Side-chain changes in a minibinder against a GCN5-related N-acetyltransferase

The target is a GCN5-related N-acetyltransferase from Alphaproteobacteria. Its binding site spans helices, strands and loops, and mixes numerous arginines with acidic, aromatic and aliphatic residues.

Target sequence: MKMANSEIEAAIEVFVHGFSADRSRTFPYEASRVGPLWLMRDAERKNPRDYRGEEWVVHDVAAQETDAVVRQHARPGFAISVVIANDDPDGPTRTAYKALGYRLLRTEGFFVHRLHRIPNPPSVASVERVQTAERAAQLGKIIRRQPIPDDLLGDTAPFRQYVAIDGADIVGRVRSLDAVGATWCSSMYVEPSHRRRGIGQALISKMLHDDRARGSRYSVLAATHAGALLYPRMGYERIGTLLIFAPRSRKPS

Starting sequence of the 87-residue minibinder: QDPYEFAKVLQETFGDFISGVSYSEDSDDYYFYLSGKRYYVSYDDDGDNWYIYDVDTDSDDHDDLSDEDKDILAFIKWFFRRHYENI

This is the structural model for those sequences.
Amino acid sequence: MKMANSEIEAAIEVFVHGFSADRSRTFPYEASRVGPLWLMRDAERKNPRDYRGEEWVVHDVAAQETDAVVRQHARPGFAISVVIANDDPDGPTRTAYKALGYRLLRTEGFFVHRLHRIPNPPSVASVERVQTAERAAQLGKIIRRQPIPDDLLGDTAPFRQYVAIDGADIVGRVRSLDAVGATWCSSMYVEPSHRRRGIGQALISKMLHDDRARGSRYSVLAATHAGALLYPRMGYERIGTLLIFAPRSRKPS
Amino acid sequence: QDPYEFAKVLQETFGDFISGVSYSEDSDDYYFYLSGKRYYVSYDDDGDNWYIYDVDTDSDDHDDLSDEDKDILAFIKWFFRRHYENI
Repeated sequence: MKMANSEIEAAIEVFVHGFSADRSRTFPYEASRVGPLWLMRDAERKNPRDYRGEEWVVHDVAAQETDAVVRQHARPGFAISVVIANDDPDGPTRTAYKALGYRLLRTEGFFVHRLHRIPNPPSVASVERVQTAERAAQLGKIIRRQPIPDDLLGDTAPFRQYVAIDGADIVGRVRSLDAVGATWCSSMYVEPSHRRRGIGQALISKMLHDDRARGSRYSVLAATHAGALLYPRMGYERIGTLLIFAPRSRKPS
Repeated sequence: QDPYEFAKVLQETFGDFISGVSYSEDSDDYYFYLSGKRYYVSYDDDGDNWYIYDVDTDSDDHDDLSDEDKDILAFIKWFFRRHYENI
């Protein structure tokens, strides 16, 4: 058996560590192994109502074994993301989890960019990394979140937020997080009024060039159906699918 | 994230359990019905977290709900955290 270090397992490590690091900007959100599974969850909080939900990430583990481990350890409000490689059928997995009392909430494409060739499409908007408190505050107001703290704006920060600017307006965004010698891409968004003008491609192009310049081995992301055309055009390759399940009921039987 | 598009995604995802999903610009909250009661989802920047409140009581204490309804509210909260700033 030689598949312990599969390419998809390596991409899963980037996912769980990058995603958890992104969430840890406000409160510790930890990635860990529980048997053959990955778990992402909040560190212990004083008030149980404050726990952000947890996510289990699974590849190449039988649904019955996963269910047993998860139900023994999970807090309320958990989900299971089962990663299915491109060549594997997902029907058996869907059937097995349904039989175990789960429902499929959604699917996401699982993508890797190897950073060899990065397209440079033209754009009507400039793209920049957010590195000033003023720009961070402007973005925070638009997305209704606390501004990026000053210690994450520096050149060496493992977190890089990008914005697309049209005139004085922020019209798009994406961010990249360093994880295990690679990068996790998240939070891509372009204002509906500015879509289909190449802004998403420009954001990805700037981000990927910076990722490569910093020595990242590759970029990883999970995307909904809406992003399915953007990422391949920018050189991302789909390596699998996340099937995201939630339990229908938690009553003991 | 476009809040009206997100409301549609929320209704589609949880449509077996919830109805009447809408976004209010006035309060910057998302509303829905579950089991005949109305709730709203609000962001709290102190914890970087989303909370669900009963519209009638303004309480996020849901201890008196069935186990199934408590789990559904917990999944909706998880969904906001996982997908609101979607790729």

All structures and binding effects described here are computed predictions, not measurements. Each candidate is built from the reference, the best design so far, and compared with it. Changes always refer to binder residues.

1. Given Q1V+R82N, the binder is expected to bind much worse. R82, in its second helix, lies against target F19 and forms salt bridges with target E55 and E108, while Q1 only grazes the site. Neutral asparagine cannot supply those bridges, but the candidate yields no reliable bound structure, and neither change is isolated.

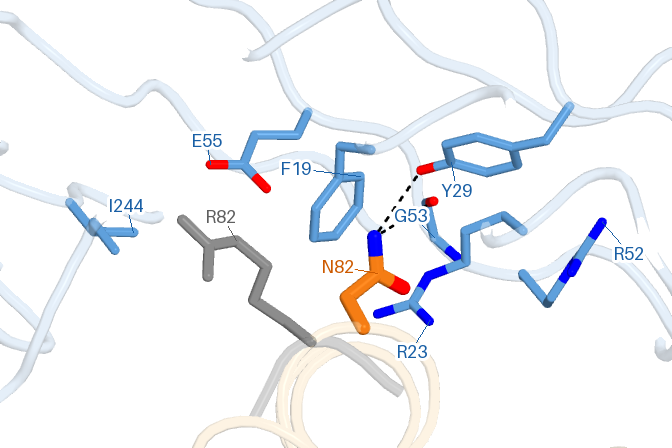
R82N near target F19, R23 and E55, with the old side chain gray, the new one orange and target residues blue. Throughout, dashed lines are the polar contacts of just the one model drawn; a bond that most other predictions lack is treated as absent in the text.

2. Modelling E85K suggests much poorer binding. Binder E85, in the terminal loop, pairs with target R145 and R175. Lysine would bring positive charge to these arginines, so repulsion is plausible, although the candidate cannot be placed with confidence.

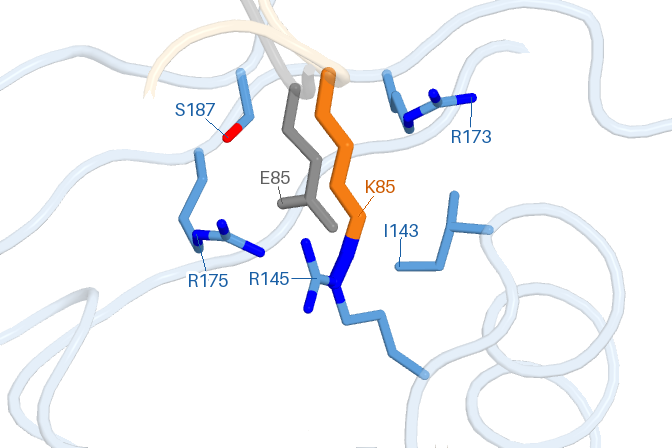
E85K with target R145, R173, R175 and S187.

3. N86M makes no appreciable difference to predicted binding. Asparagine skims target S187 and T224, and methionine merely brushes nearby arginines, suggesting that this loop position contributes little.

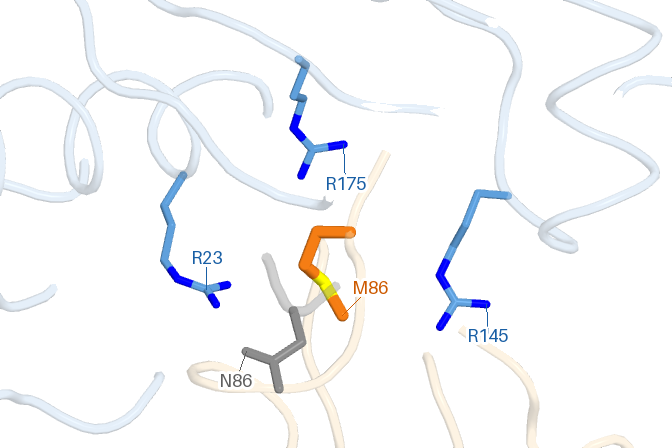
N86M near target R23, R145 and R175, with the old binder laid onto the new pose.

4. Against the reference, R81F is predicted to bind far more strongly. Binder R81, in the second helix, sits close to the like charges of target R23 and R52. Phenylalanine keeps the backbone hydrogen bond to R23 and nestles among target F19, R23, Y29, R52 and G53. Relief of repulsion probably helps, perhaps alongside the added packing. This candidate becomes the reference.

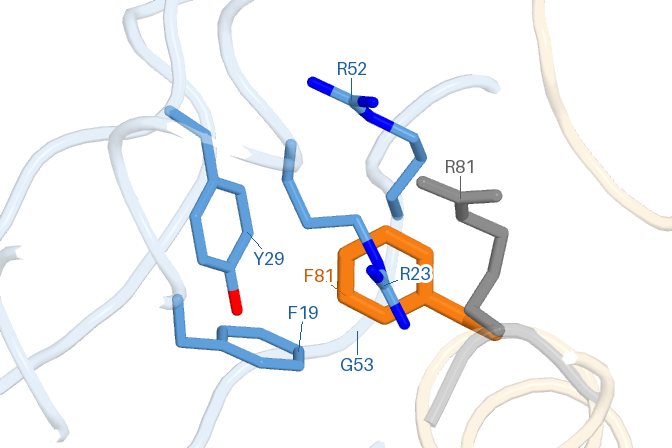
R81F among target F19, R23, Y29, R52 and G53.

5. Compared with the reference, Q1S+F75N produces tighter predicted binding, and both changes are carried forward. Binder position 1 remains peripheral. In the second helix, F75 rests on target A246, whereas N75 meets that region only lightly. Elsewhere, binder D28 and Y43 gain contacts with target R144, but the local contacts do not explain the improvement.

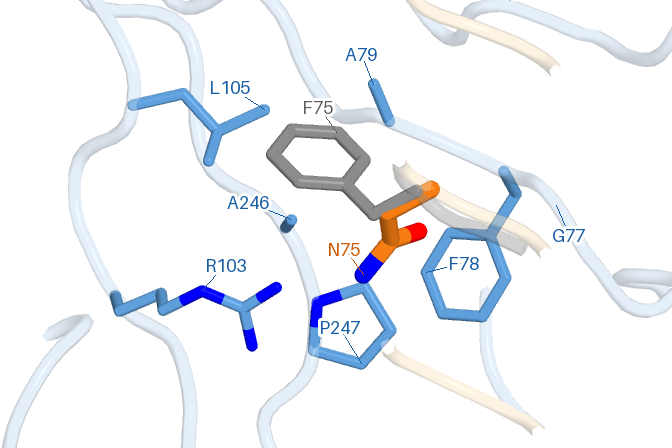
F75N with target G77, F78, R103, A246 and P247.

6. According to the model, R82E likely diminishes binding greatly. Glutamate preserves contact with target F19 and the backbone hydrogen bond to target R23, but forfeits the salt bridges to E55 and E108 and places negative charge beside E55. This acidic patch of the target appears to need a positive partner.

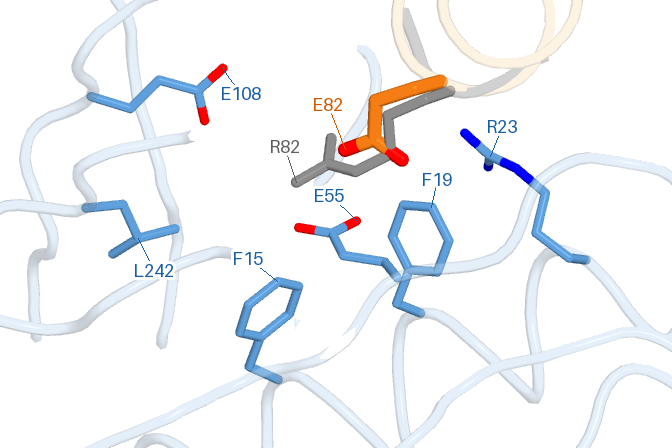
R82E with target F19, R23, E55 and E108.

7. With D48P+F81L, the binder is predicted to bind worse. Proline, in the fourth strand, gives up aspartate's hydrogen bond to target T26 and salt bridges with target R52 and R145. Leucine retains most of phenylalanine's contacts but loses target F19. Either change could be responsible.

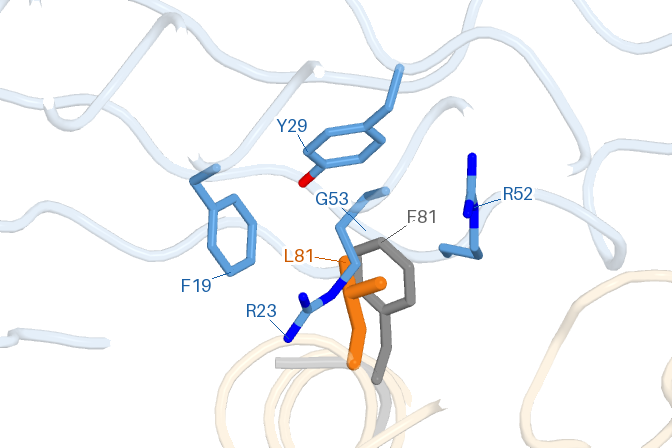
F81L with target F19, R23, Y29 and R52.

8. Modelling D48Y+K70D suggests much poorer binding. Tyrosine still touches target T26 but lacks aspartate's hydrogen bond and salt bridges. Binder position 70, previously without a stable contact, now pairs with target R250. Losing the D48 network is a plausible cause shared with the preceding candidate, although neither isolates it.

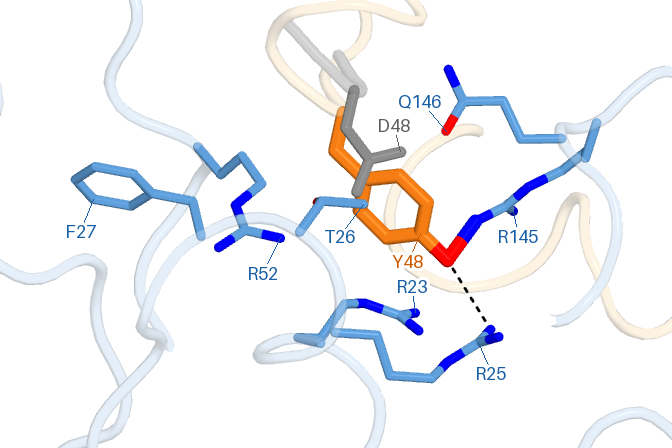
D48Y with target T26, F27, R52 and R145.

9. R82I+E85Q makes predicted binding worse. Isoleucine stays against target F19, and glutamine hydrogen-bonds to target S187, but both positions surrender their salt bridges. The result fits a need for positive charge at binder position 82, without separating the two effects.

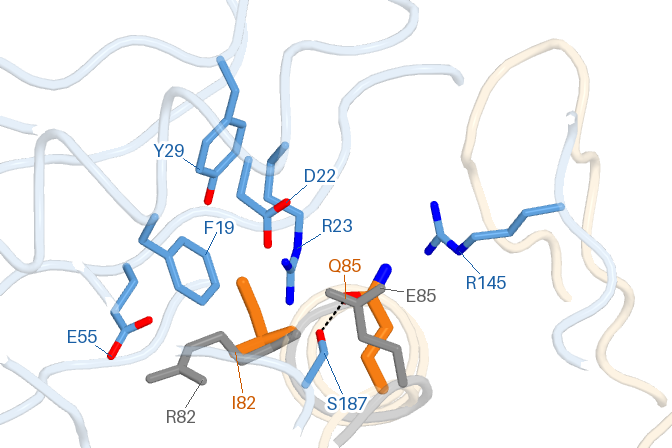
R82I+E85Q with target F19, E55, R145 and S187.

10. Against the reference, D71H+N86M is predicted to be about equivalent. Histidine loses aspartate's salt bridge and hydrogen bond to target R250 but stays against that segment and reaches P247. Methionine drops a hydrogen bond to the backbone of target S187. These polar contacts seem dispensable, or their loss is offset.

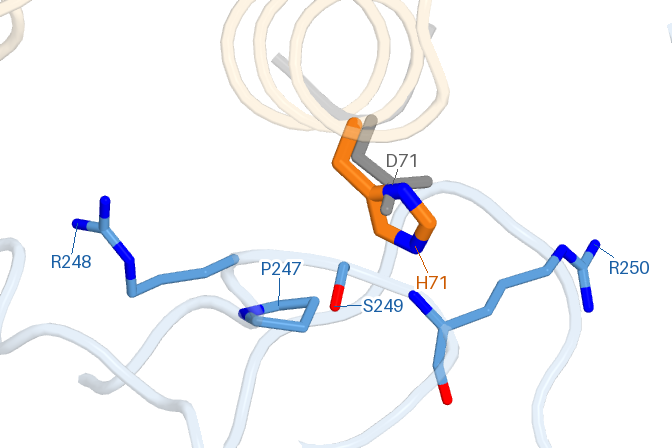
D71H with target P247, R248, S249 and R250.

11. D61T produces essentially equivalent computed binding. The loop aspartate only grazes target R49, and threonine makes no lasting contact, so there is apparently little to lose.

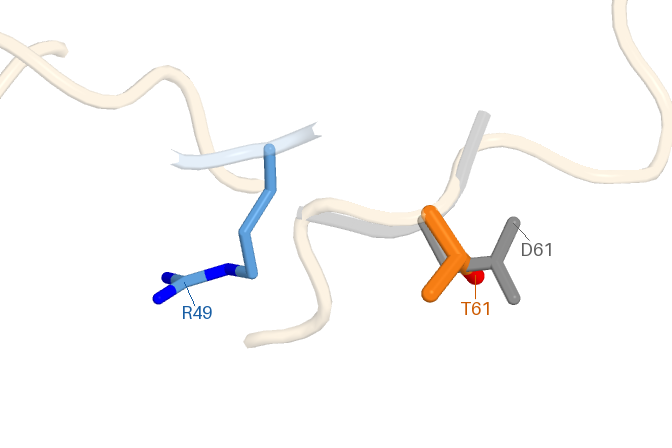
D61T near target R49.

12. According to the model, N75Q+E85L likely has little effect on binding. Glutamine adds hydrogen bonds to target R103 and the P247 backbone. Leucine loses the salt bridges to target R145 and R175 while remaining against I143 and R145. Negative charge at binder position 85 thus seems dispensable here, though Q75 may compensate.

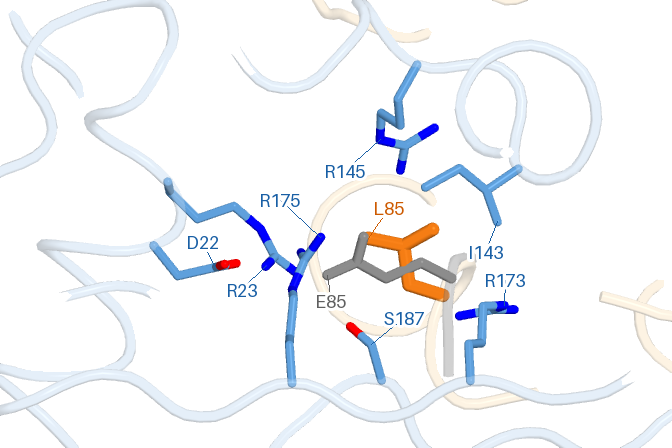
E85L with target I143, R145, R173 and R175.

13. Given D28S+G47A, the binder is expected to bind much as before. Serine, in the second strand, keeps the backbone hydrogen bond to target R144 but loses the salt bridge. Alanine forms a backbone hydrogen bond to target R45, which glycine only brushed. The effects may be small or may cancel.

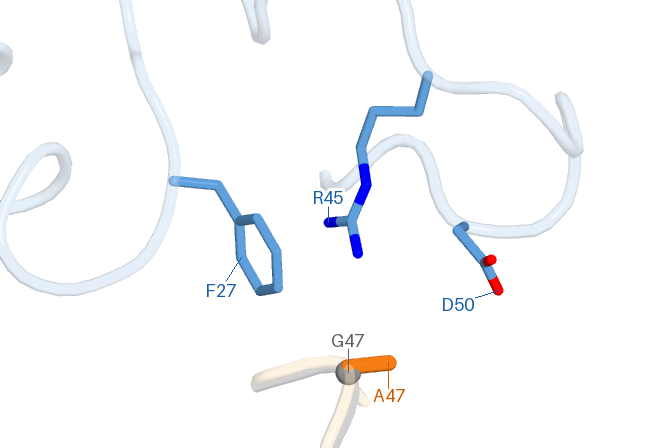
G47A with target F27, R45 and D50.

14. Modelling F81D suggests roughly unchanged binding. The ring's contacts with target F19, Y29 and R52 disappear, while aspartate keeps the backbone bond to target R23 and hydrogen-bonds to the G53 backbone. Since such different residues fare alike, the earlier gain probably owes more to removing arginine than to adding a ring. The reference retains F81.

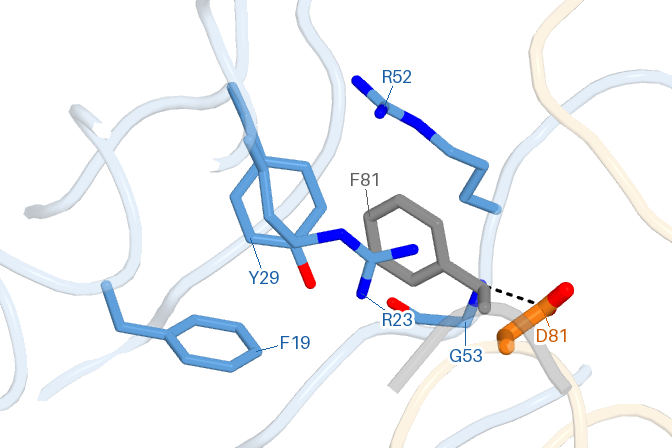
F81D with target R23, Y29, R52 and G53.

15. S1A leaves predicted binding about the same. Both residues make only glancing contact with target R173 and Y189, suggesting that the serine hydroxyl matters little at the binder's terminus.

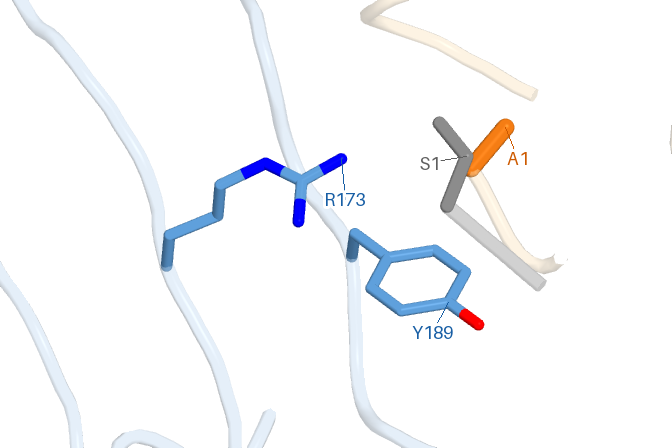
S1A near target R173 and Y189.

16. Against the reference, K77R+Y84I is predicted to be about equivalent. Arginine keeps lysine's hydrogen bond to the backbone of target R49, but not that to Y51. Isoleucine exchanges tyrosine's contact with target R144 for a light touch on R145. The contacts do not explain why these losses, and others elsewhere, are tolerated.

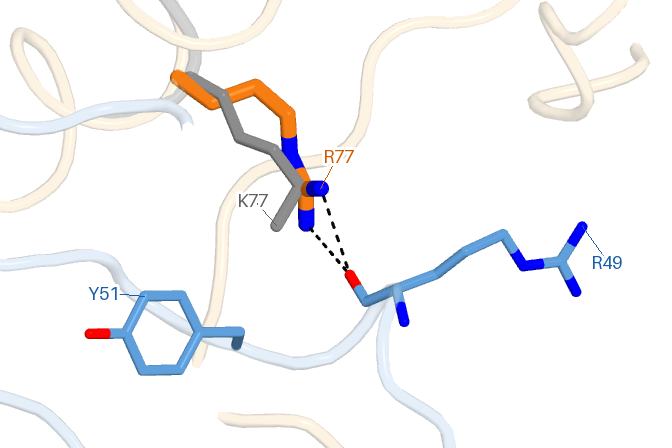
K77R with target R49 and Y51.

17. Compared with the reference, D2F+A74I produces tighter predicted binding, and both changes are kept. In the first helix, F2 preserves the backbone hydrogen bond to target Y189 and adds packing against it, while binder E5 also engages that tyrosine. In the second helix, I74 settles against target P76, which alanine scarcely reached. Added nonpolar contact plausibly outweighs losses such as the bridge from binder R82 to target E108, but neither change can be credited alone.

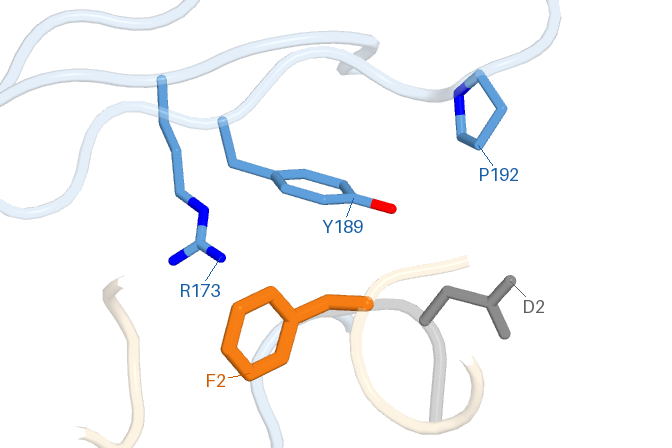
D2F with target R173, Y189 and P192.

18. According to the model, T13I+E68T likely has little effect on binding. Isoleucine maintains contact with target L105 but loses a backbone hydrogen bond to target R103, and binder position 68 gives up a marginal contact with target S249. Neither interaction appears decisive.

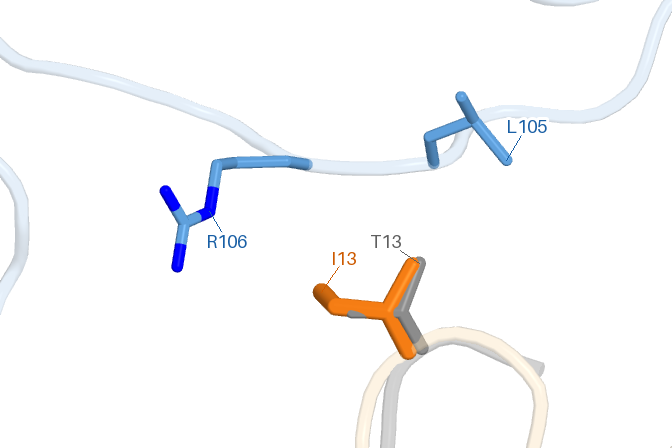
T13I with target L105 and R106.

The best design overall is candidate 17, which carries Q1S+D2F+A74I+F75N+R81F and is predicted to bind far better than the start.

Final sequence: SFPYEFAKVLQETFGDFISGVSYSEDSDDYYFYLSGKRYYVSYDDDGDNWYIYDVDTDSDDHDDLSDEDKDILINIKWFFFRHYENI

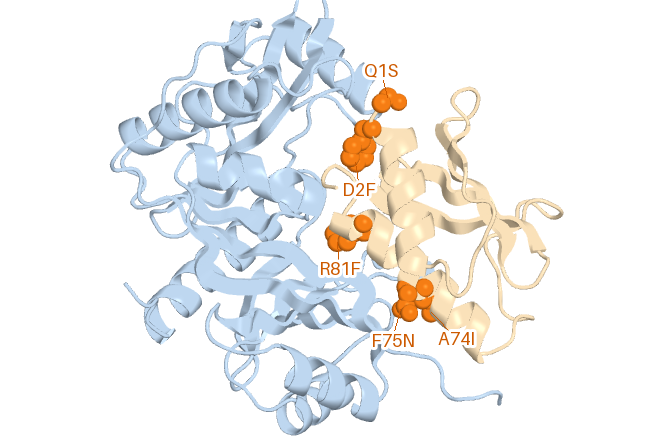
The final complex, with the target pale blue, the binder pale orange and side chains differing from the start as orange spheres.

The predictions favor an interface centered on the binder's second helix, with charges matched to their local surroundings. Position 82 favors arginine, facing target E55, whereas neighboring position 81, beside target R23 and R52, accepts phenylalanine or aspartate. Binder W78 lies against target A79, L105 and I244, although no candidate tests it. Outside this helix, aspartate appears preferable at position 48, where it meets target T26, R52 and R145. Position 85 suits glutamate and tolerates leucine when accompanied by Q75.

On the evidence of paired changes, the predictions also favor larger nonpolar side chains at binder positions 2 and 74, against target Y189 and P76, and allow a polar amide at 75. They argue against positive charge at 81 or 85, against replacing R82 and, less certainly, against giving up D48.